This site on a plasmid stabilization system protein poses a problem of mixed chemistry. Its helices set acidic side chains beside exposed leucines, while its strands carry a hydrophobic patch bordered by charges. A binder has to cover the greasy surfaces while accommodating the polar groups around them.

The target sequence: MTEERFEVELTQGAEDDLETIHVYLAEHRSAEAAESLLDAFLEKIHTLERYPDRGSIPKELETLGIREFRQVLLDPYRLIYRVIGSKVFILVIADGRRDMQALLERRLLAR

The starting design, a 66-residue minibinder: LRLRDLSREERREAVMDMYDRRLEERLERENGRGAEEVAARRARRRSDESVLAYARRHGYPVYLAQ

Co-folded model of the target and the binder:
Amino acid sequence: MTEERFEVELTQGAEDDLETIHVYLAEHRSAEAAESLLDAFLEKIHTLERYPDRGSIPKELETLGIREFRQVLLDPYRLIYRVIGSKVFILVIADGRRDMQALLERRLLAR
Amino acid sequence: LRLRDLSREERREAVMDMYDRRLEERLERENGRGAEEVAARRARRRSDESVLAYARRHGYPVYLAQ
Repeated sequence: MTEERFEVELTQGAEDDLETIHVYLAEHRSAEAAESLLDAFLEKIHTLERYPDRGSIPKELETLGIREFRQVLLDPYRLIYRVIGSKVFILVIADGRRDMQALLERRLLAR
Repeated sequence: LRLRDLSREERREAVMDMYDRRLEERLERENGRGAEEVAARRARRRSDESVLAYARRHGYPVYLAQ
């Protein structure tokens, strides 16, 4: 019995998001908070390598009839990703308390 | 090292280096090939190709690139 494995890759936009969040936490909370974010993020990556289909569909996209993206929570952040073949692409990492409709339209739906 | 003294690109690279070190340690514990796998993933991440271009090249549906 062979378990299916997915390779998780961050897009440049997601790398920028991670940098922004890490720098913010290091400057405004603590170095420990910033390091804990990275640890927690990698735990989510590990889960996505095995069970990417368990993430929910963002409600802001589902109401538009768009079901190609999924998300997992790293409270208060949402990690938004897409599964394509054997890869998981992390596209957005953002504080879920923001206006997510505008953010997701700009980041995922604009040309 | 003070992150505020770096350019945006340099800060991104520094944070991604921290991410890569953690990933390498985990993969080394899991299968003993952490350095090799991180190097391969890092090389792929430096591609400017978008997720949409990847989907097109491999024949997957592309909602936003009609």

All structures and binding changes described here were computed by a predictive model, not measured. Each trial mutated the best design so far, called the parent sequence, and was compared with it.

## Trial 1: L3A

With L3A, the binder was predicted to grip the target about as well as before. Leu3, in the binder's opening loop, had only grazed the target's Val23, and alanine made no lasting contact. There was apparently little to lose, and the parent sequence stayed unchanged.

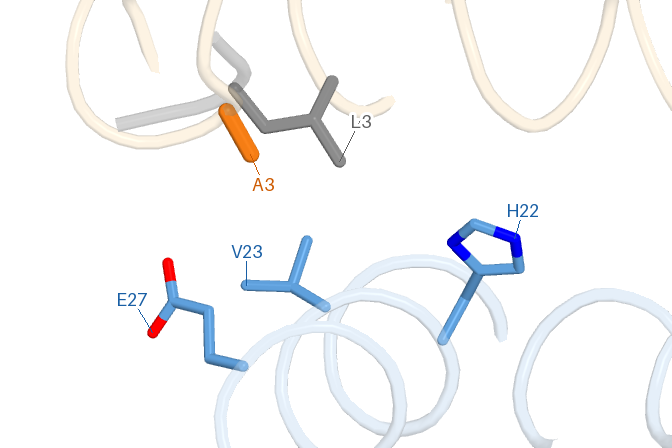
L3A near target His22, Val23 and Glu27, with the old side chain in gray, the new one in orange and target residues in blue. Throughout, dashed lines are the polar contacts of just the one model drawn; the description keeps to bonds found in a majority of the models.

## Trial 2: R8N

Owing to R8N, the modelled complex weakened sharply. Arg8, on the binder's first helix, had formed a salt bridge with the target's Glu19 and a hydrogen bond to its Thr20. Asparagine is shorter and uncharged, so it probably could not replace them, although the variant could not be placed reliably enough to read its contacts. Arg8 was retained.

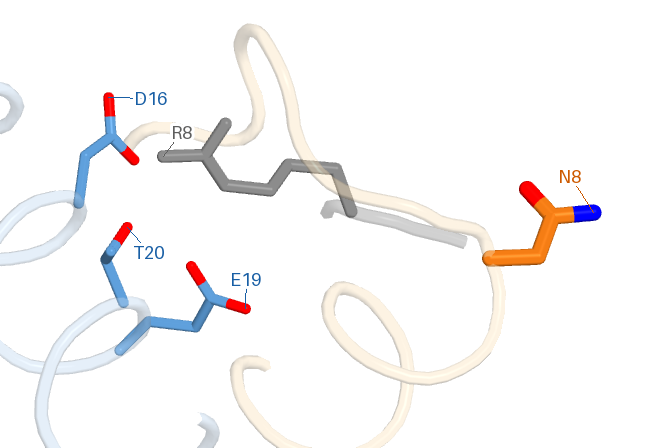
R8N laid onto the parent's pose, beside target Asp16, Glu19 and Thr20.

## Trial 3: R46Y

Per the model, binding moved upward after R46Y. Arg46, in a binder loop, had no stable partner. Tyrosine lay against the target's Glu9, Thr11 and Phe89, and its backbone hydrogen-bonded to that of target Gln12. A broad, rigid ring plausibly suited this strand surface better than a flexible charged chain did.

Other contacts shifted too: binder Arg44 gained a salt bridge to target Glu9, while binder Arg41 lost one to target Glu49. R46Y was carried forward.

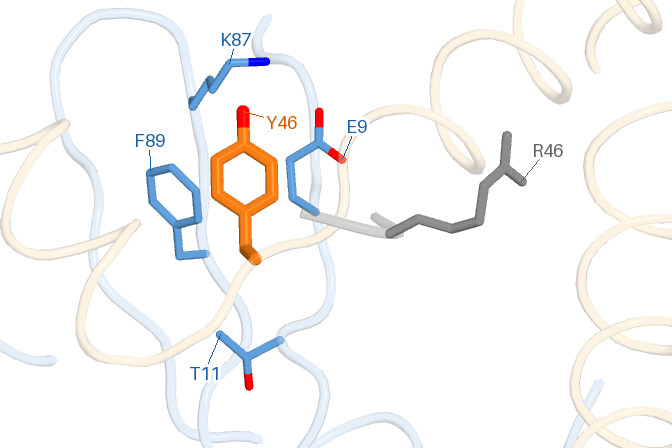
R46Y with the old binder laid onto the new pose, among target Glu9, Thr11, Lys87 and Phe89.

## Trial 4: L64Y

Against this target, L64Y was computed to be favorable. Leu64, in the binder's tail, had made no consistent contact, whereas tyrosine rested on Ala110 near the end of the target chain. Binder His58 also settled against target Ile84. The larger ring may have helped seat this end of the binder, and L64Y joined the parent sequence.

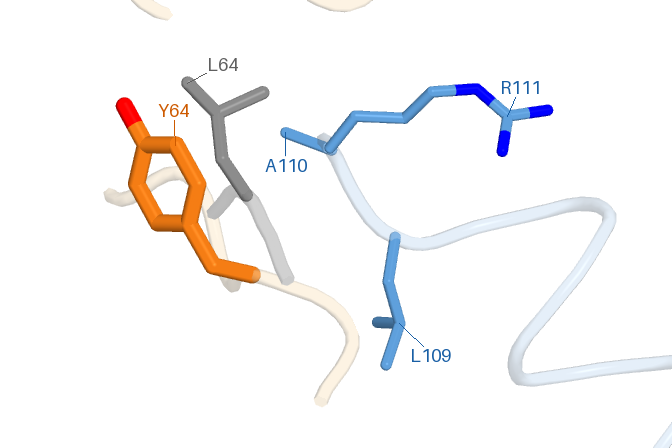
L64Y beside target Leu109, Ala110 and Arg111.

## Trial 5: R26S

Checked in silico, R26S looked like a wash. On the binder's first helix, Arg26 had leaned on the target's His46 and paired with its Glu49. Serine gave up both interactions but hydrogen-bonded to that histidine, which binder Glu30 ceased to do. New salt bridges, from binder Arg12 to target Glu15 and binder Glu30 to target Arg5, may have offset the losses. The mutation was not kept.

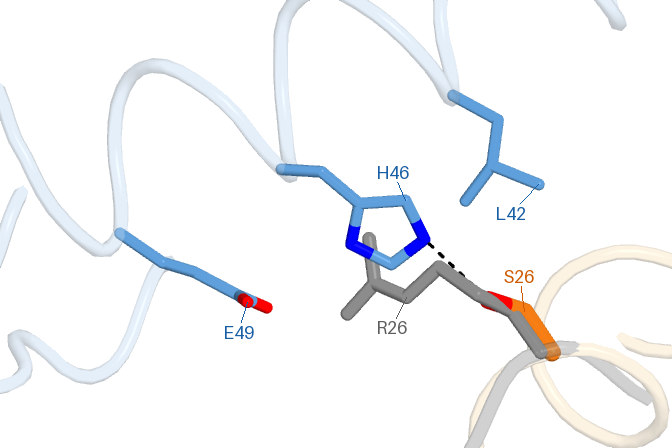
R26S facing target Leu42, His46 and Glu49.

## Trial 6: V15G+M16H

Adding V15G+M16H was expected to make binding much weaker. Val15, on the binder's first helix, had nestled among the target's Leu18, Glu19 and His22; glycine merely brushed that glutamate. Histidine at position 16 preserved methionine's contact with target Glu15 and added a hydrogen bond to it. Nearby, binder Arg8 and Arg11 lost their salt bridges to target Glu19.

Glycine removes hydrophobic bulk and tends to destabilize helices, making it a plausible cause, but neither mutation was tried alone. Both were discarded.

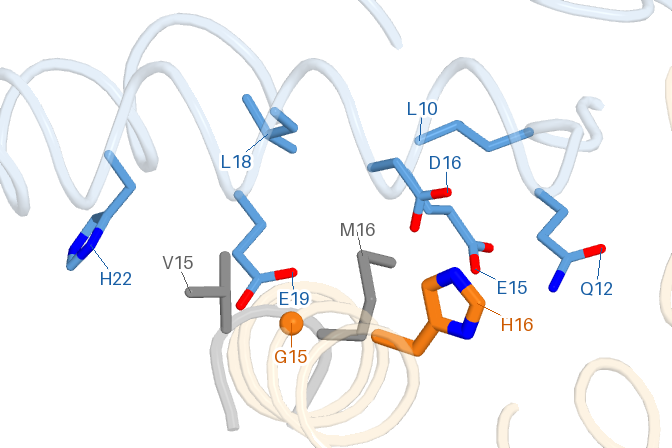
V15G+M16H with target residues including Glu15, Leu18, Glu19 and His22.

## Trial 7: R8E+Y64L

With R8E+Y64L, the binder's predicted grip was far worse. Glutamate at position 8 lost arginine's links to the target's Glu19 and Thr20 and brought negative charge toward an acidic surface. In the tail, the restored leucine touched target Arg111 instead of Ala110.

Y64L undid an earlier gain, and the size of the drop suggested that the charge reversal added its own cost, consistent with R8N. The parent sequence stood.

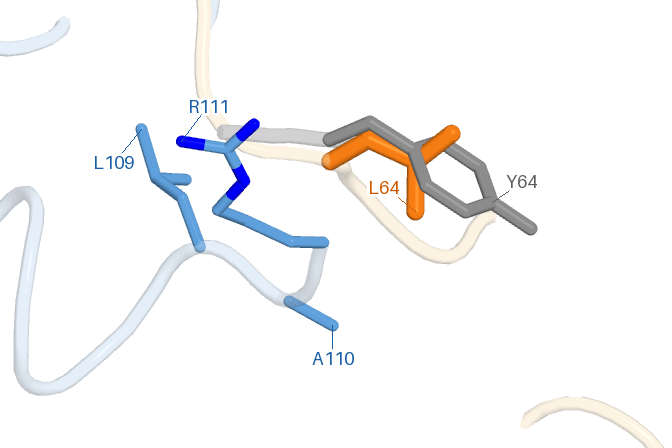
The Y64L mutation of the pair, beside target Leu109, Ala110 and Arg111.

## Trial 8: S7P+E37A

Owing to S7P+E37A, the modelled complex strengthened. Neither binder position, 7 just before the first helix or 37 within the second, held a steady target contact before or after. Elsewhere, binder Tyr19 gained packing against target Leu10, and binder Arg44 against target Glu9.

Proline can stiffen the entry to a helix and alanine favors helical structure, but the contacts did not reveal the cause or which mutation mattered. Both were carried forward.

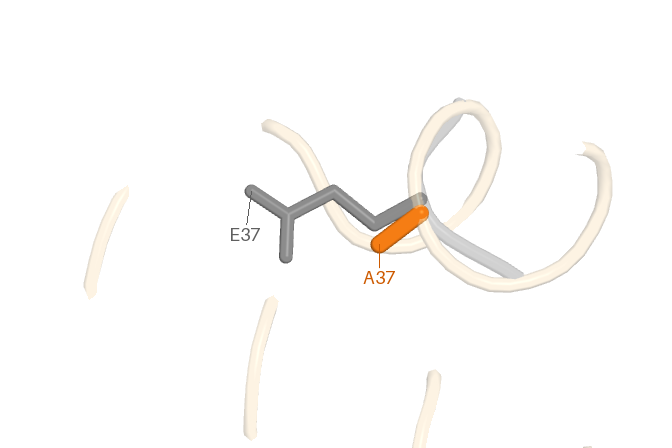
The E37A mutation of the pair, with no target residue near enough to draw.

## Trial 9: R22Q

Per the model, R22Q moved binding downward from the parent sequence. Arg22, on the binder's first helix, had done two jobs: pairing with the target's Glu35 and Asp39 and lying across its Leu38 and Leu42. Glutamine kept only the Leu42 contact, probably because it lacks arginine's charge and reach. Arginine stayed.

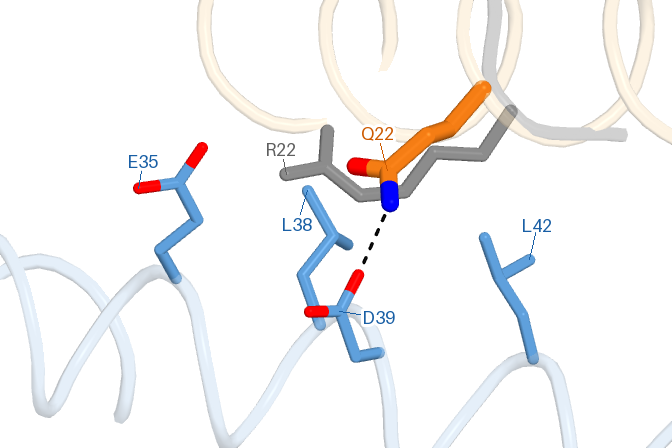
R22Q among target Glu35, Leu38, Asp39 and Leu42.

## Trial 10: N31T

N31T had essentially no predicted effect on binding. Neither asparagine nor threonine engaged the target from this binder loop. Binder Tyr19 lost its contact with target Leu10, which suggested that this contact alone was not decisive. The mutation was left behind.

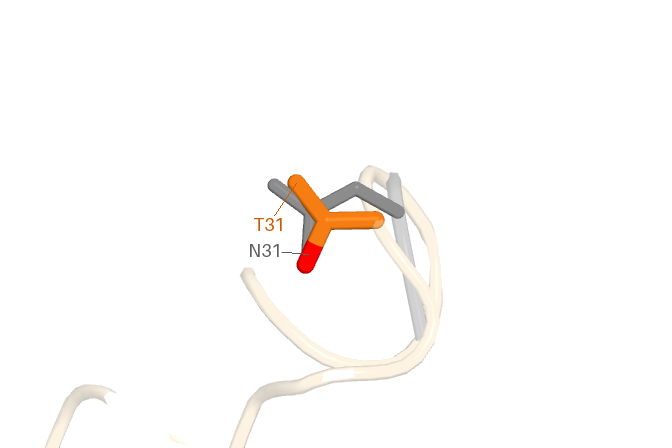
N31T, with no target residue close enough to show.

## Trial 11: Y54E

Checked computationally, Y54E looked like a major downgrade. Tyr54, on the binder's third helix, had covered the target's Ile84, Lys87 and Phe89. Glutamate touched only the isoleucine, and binder Leu52 and Tyr63 both lost their hold on target Ala110. Despite the nearby lysine, a carboxylate was probably a poor match for this largely hydrophobic patch. Tyrosine was kept.

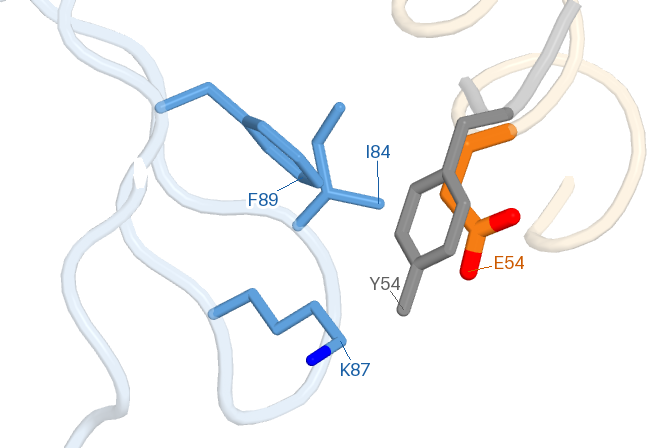
Y54E against target Ile84, Lys87 and Phe89.

## Trial 12: H58N

Adding H58N was expected to leave binding about the same. His58, on the binder's third helix, had rested on target Ile84, which the smaller asparagine only skimmed. That contact seemed to contribute little, and the parent sequence was unchanged.

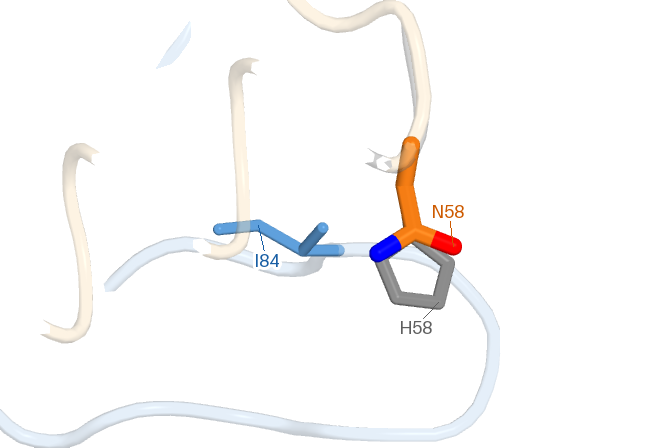
H58N next to target Ile84.

## Trial 13: R22E

With R22E, the binder was predicted to hold the target far less well. Like glutamine, glutamate kept contact with target Leu42 but lost arginine's packing on Leu38 and its salt bridges to Glu35 and Asp39. It also placed a negative charge near those two target acids, which could explain why it fared worse than the neutral replacement. It was dropped.

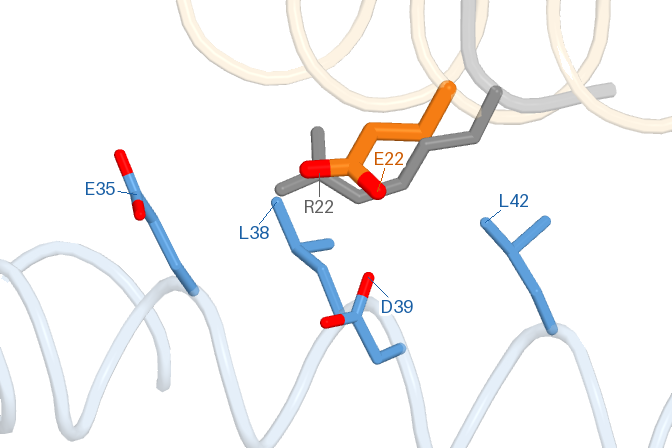
R22E among target Glu35, Leu38, Asp39 and Leu42.

## Trial 14: Y54I

After Y54I, the modelled complex held together much as before. Isoleucine lost tyrosine's contact with target Lys87 but still covered Ile84 and Phe89. Set beside Y54E, this suggested that binder position 54 needed hydrophobic bulk more than an aromatic ring or a hydroxyl. With no gain, tyrosine remained.

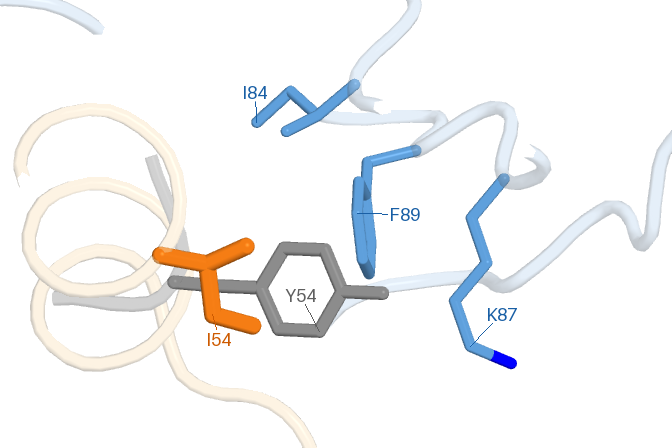
Y54I against target Ile84, Lys87 and Phe89.

## Trial 15: E30L

Per the model, binding moved downward after E30L. Glu30, late in the binder's first helix, had hydrogen-bonded to target His46, while leucine found no lasting partner. Binder Arg26 also lost its salt bridge to target Glu49, and binder Arg22 its packing on target Leu42.

The same hydrogen bond had vanished harmlessly with R26S, where serine supplied another. The cost here may therefore have come from leaving the histidine without that bond, or from the wider disturbance. E30L was not adopted.

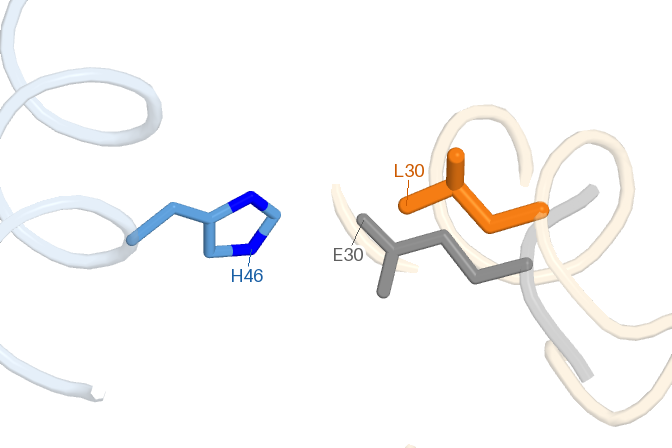
E30L near target His46.

## Trial 16: M16E+Y46R

Against this target, M16E+Y46R was computed to be strongly unfavorable. Binder Met16 had lain against target Glu15, and binder Tyr46 against target Glu9, Thr11 and Phe89. The variant had no dependable binding pose, so its contacts were unknown. Placing an acid beside an acid and removing a helpful ring could both have hurt, but their shares could not be separated. Neither mutation was kept.

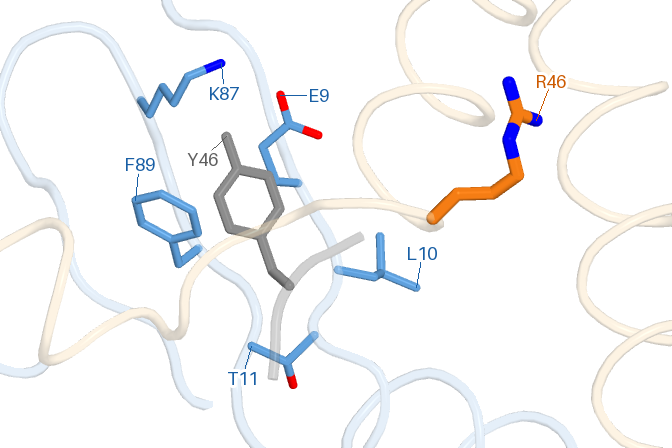
The Y46R mutation of the pair, laid onto the parent's pose, among target Glu9, Leu10, Thr11, Lys87 and Phe89.

## The resulting design

The best design carried S7P+E37A+R46Y+L64Y. It was predicted to bind far better than the starting design, with a confidently modelled interface.

Its sequence: LRLRDLPREERREAVMDMYDRRLEERLERENGRGAEAVAARRARRYSDESVLAYARRHGYPVYYAQ

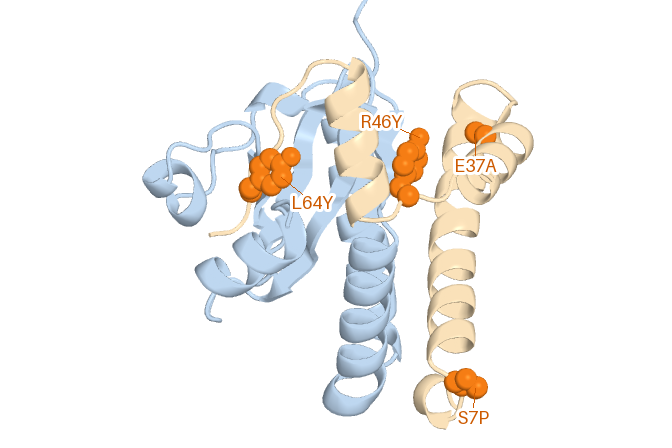
The whole final complex, with the target in pale blue, the binder in pale orange and side chains that differ from the start as orange spheres.

## What this target wants

Along the target's acidic helices, the predictions favored long, positive side chains: binder Arg8 facing target Asp16 and Glu19, and binder Arg22 facing target Glu35 and Asp39. Binder Val15 and Tyr19 supplied hydrophobic packing between them, though neither was tested alone. Near target His46, polar Glu30 on the binder was preferred to leucine.

On the target's strands and tail, the predictions favored side chains with broad packing surfaces: tyrosine at binder positions 46 and 64, and tyrosine or isoleucine at 54. Binder Pro7 and Ala37 were favored as a pair, without steady contacts of their own.

The changes to avoid, according to the model, were shorter neutral or acidic replacements at binder positions 8 and 22, an acid at 54, and probably the loss of the side chain at 15.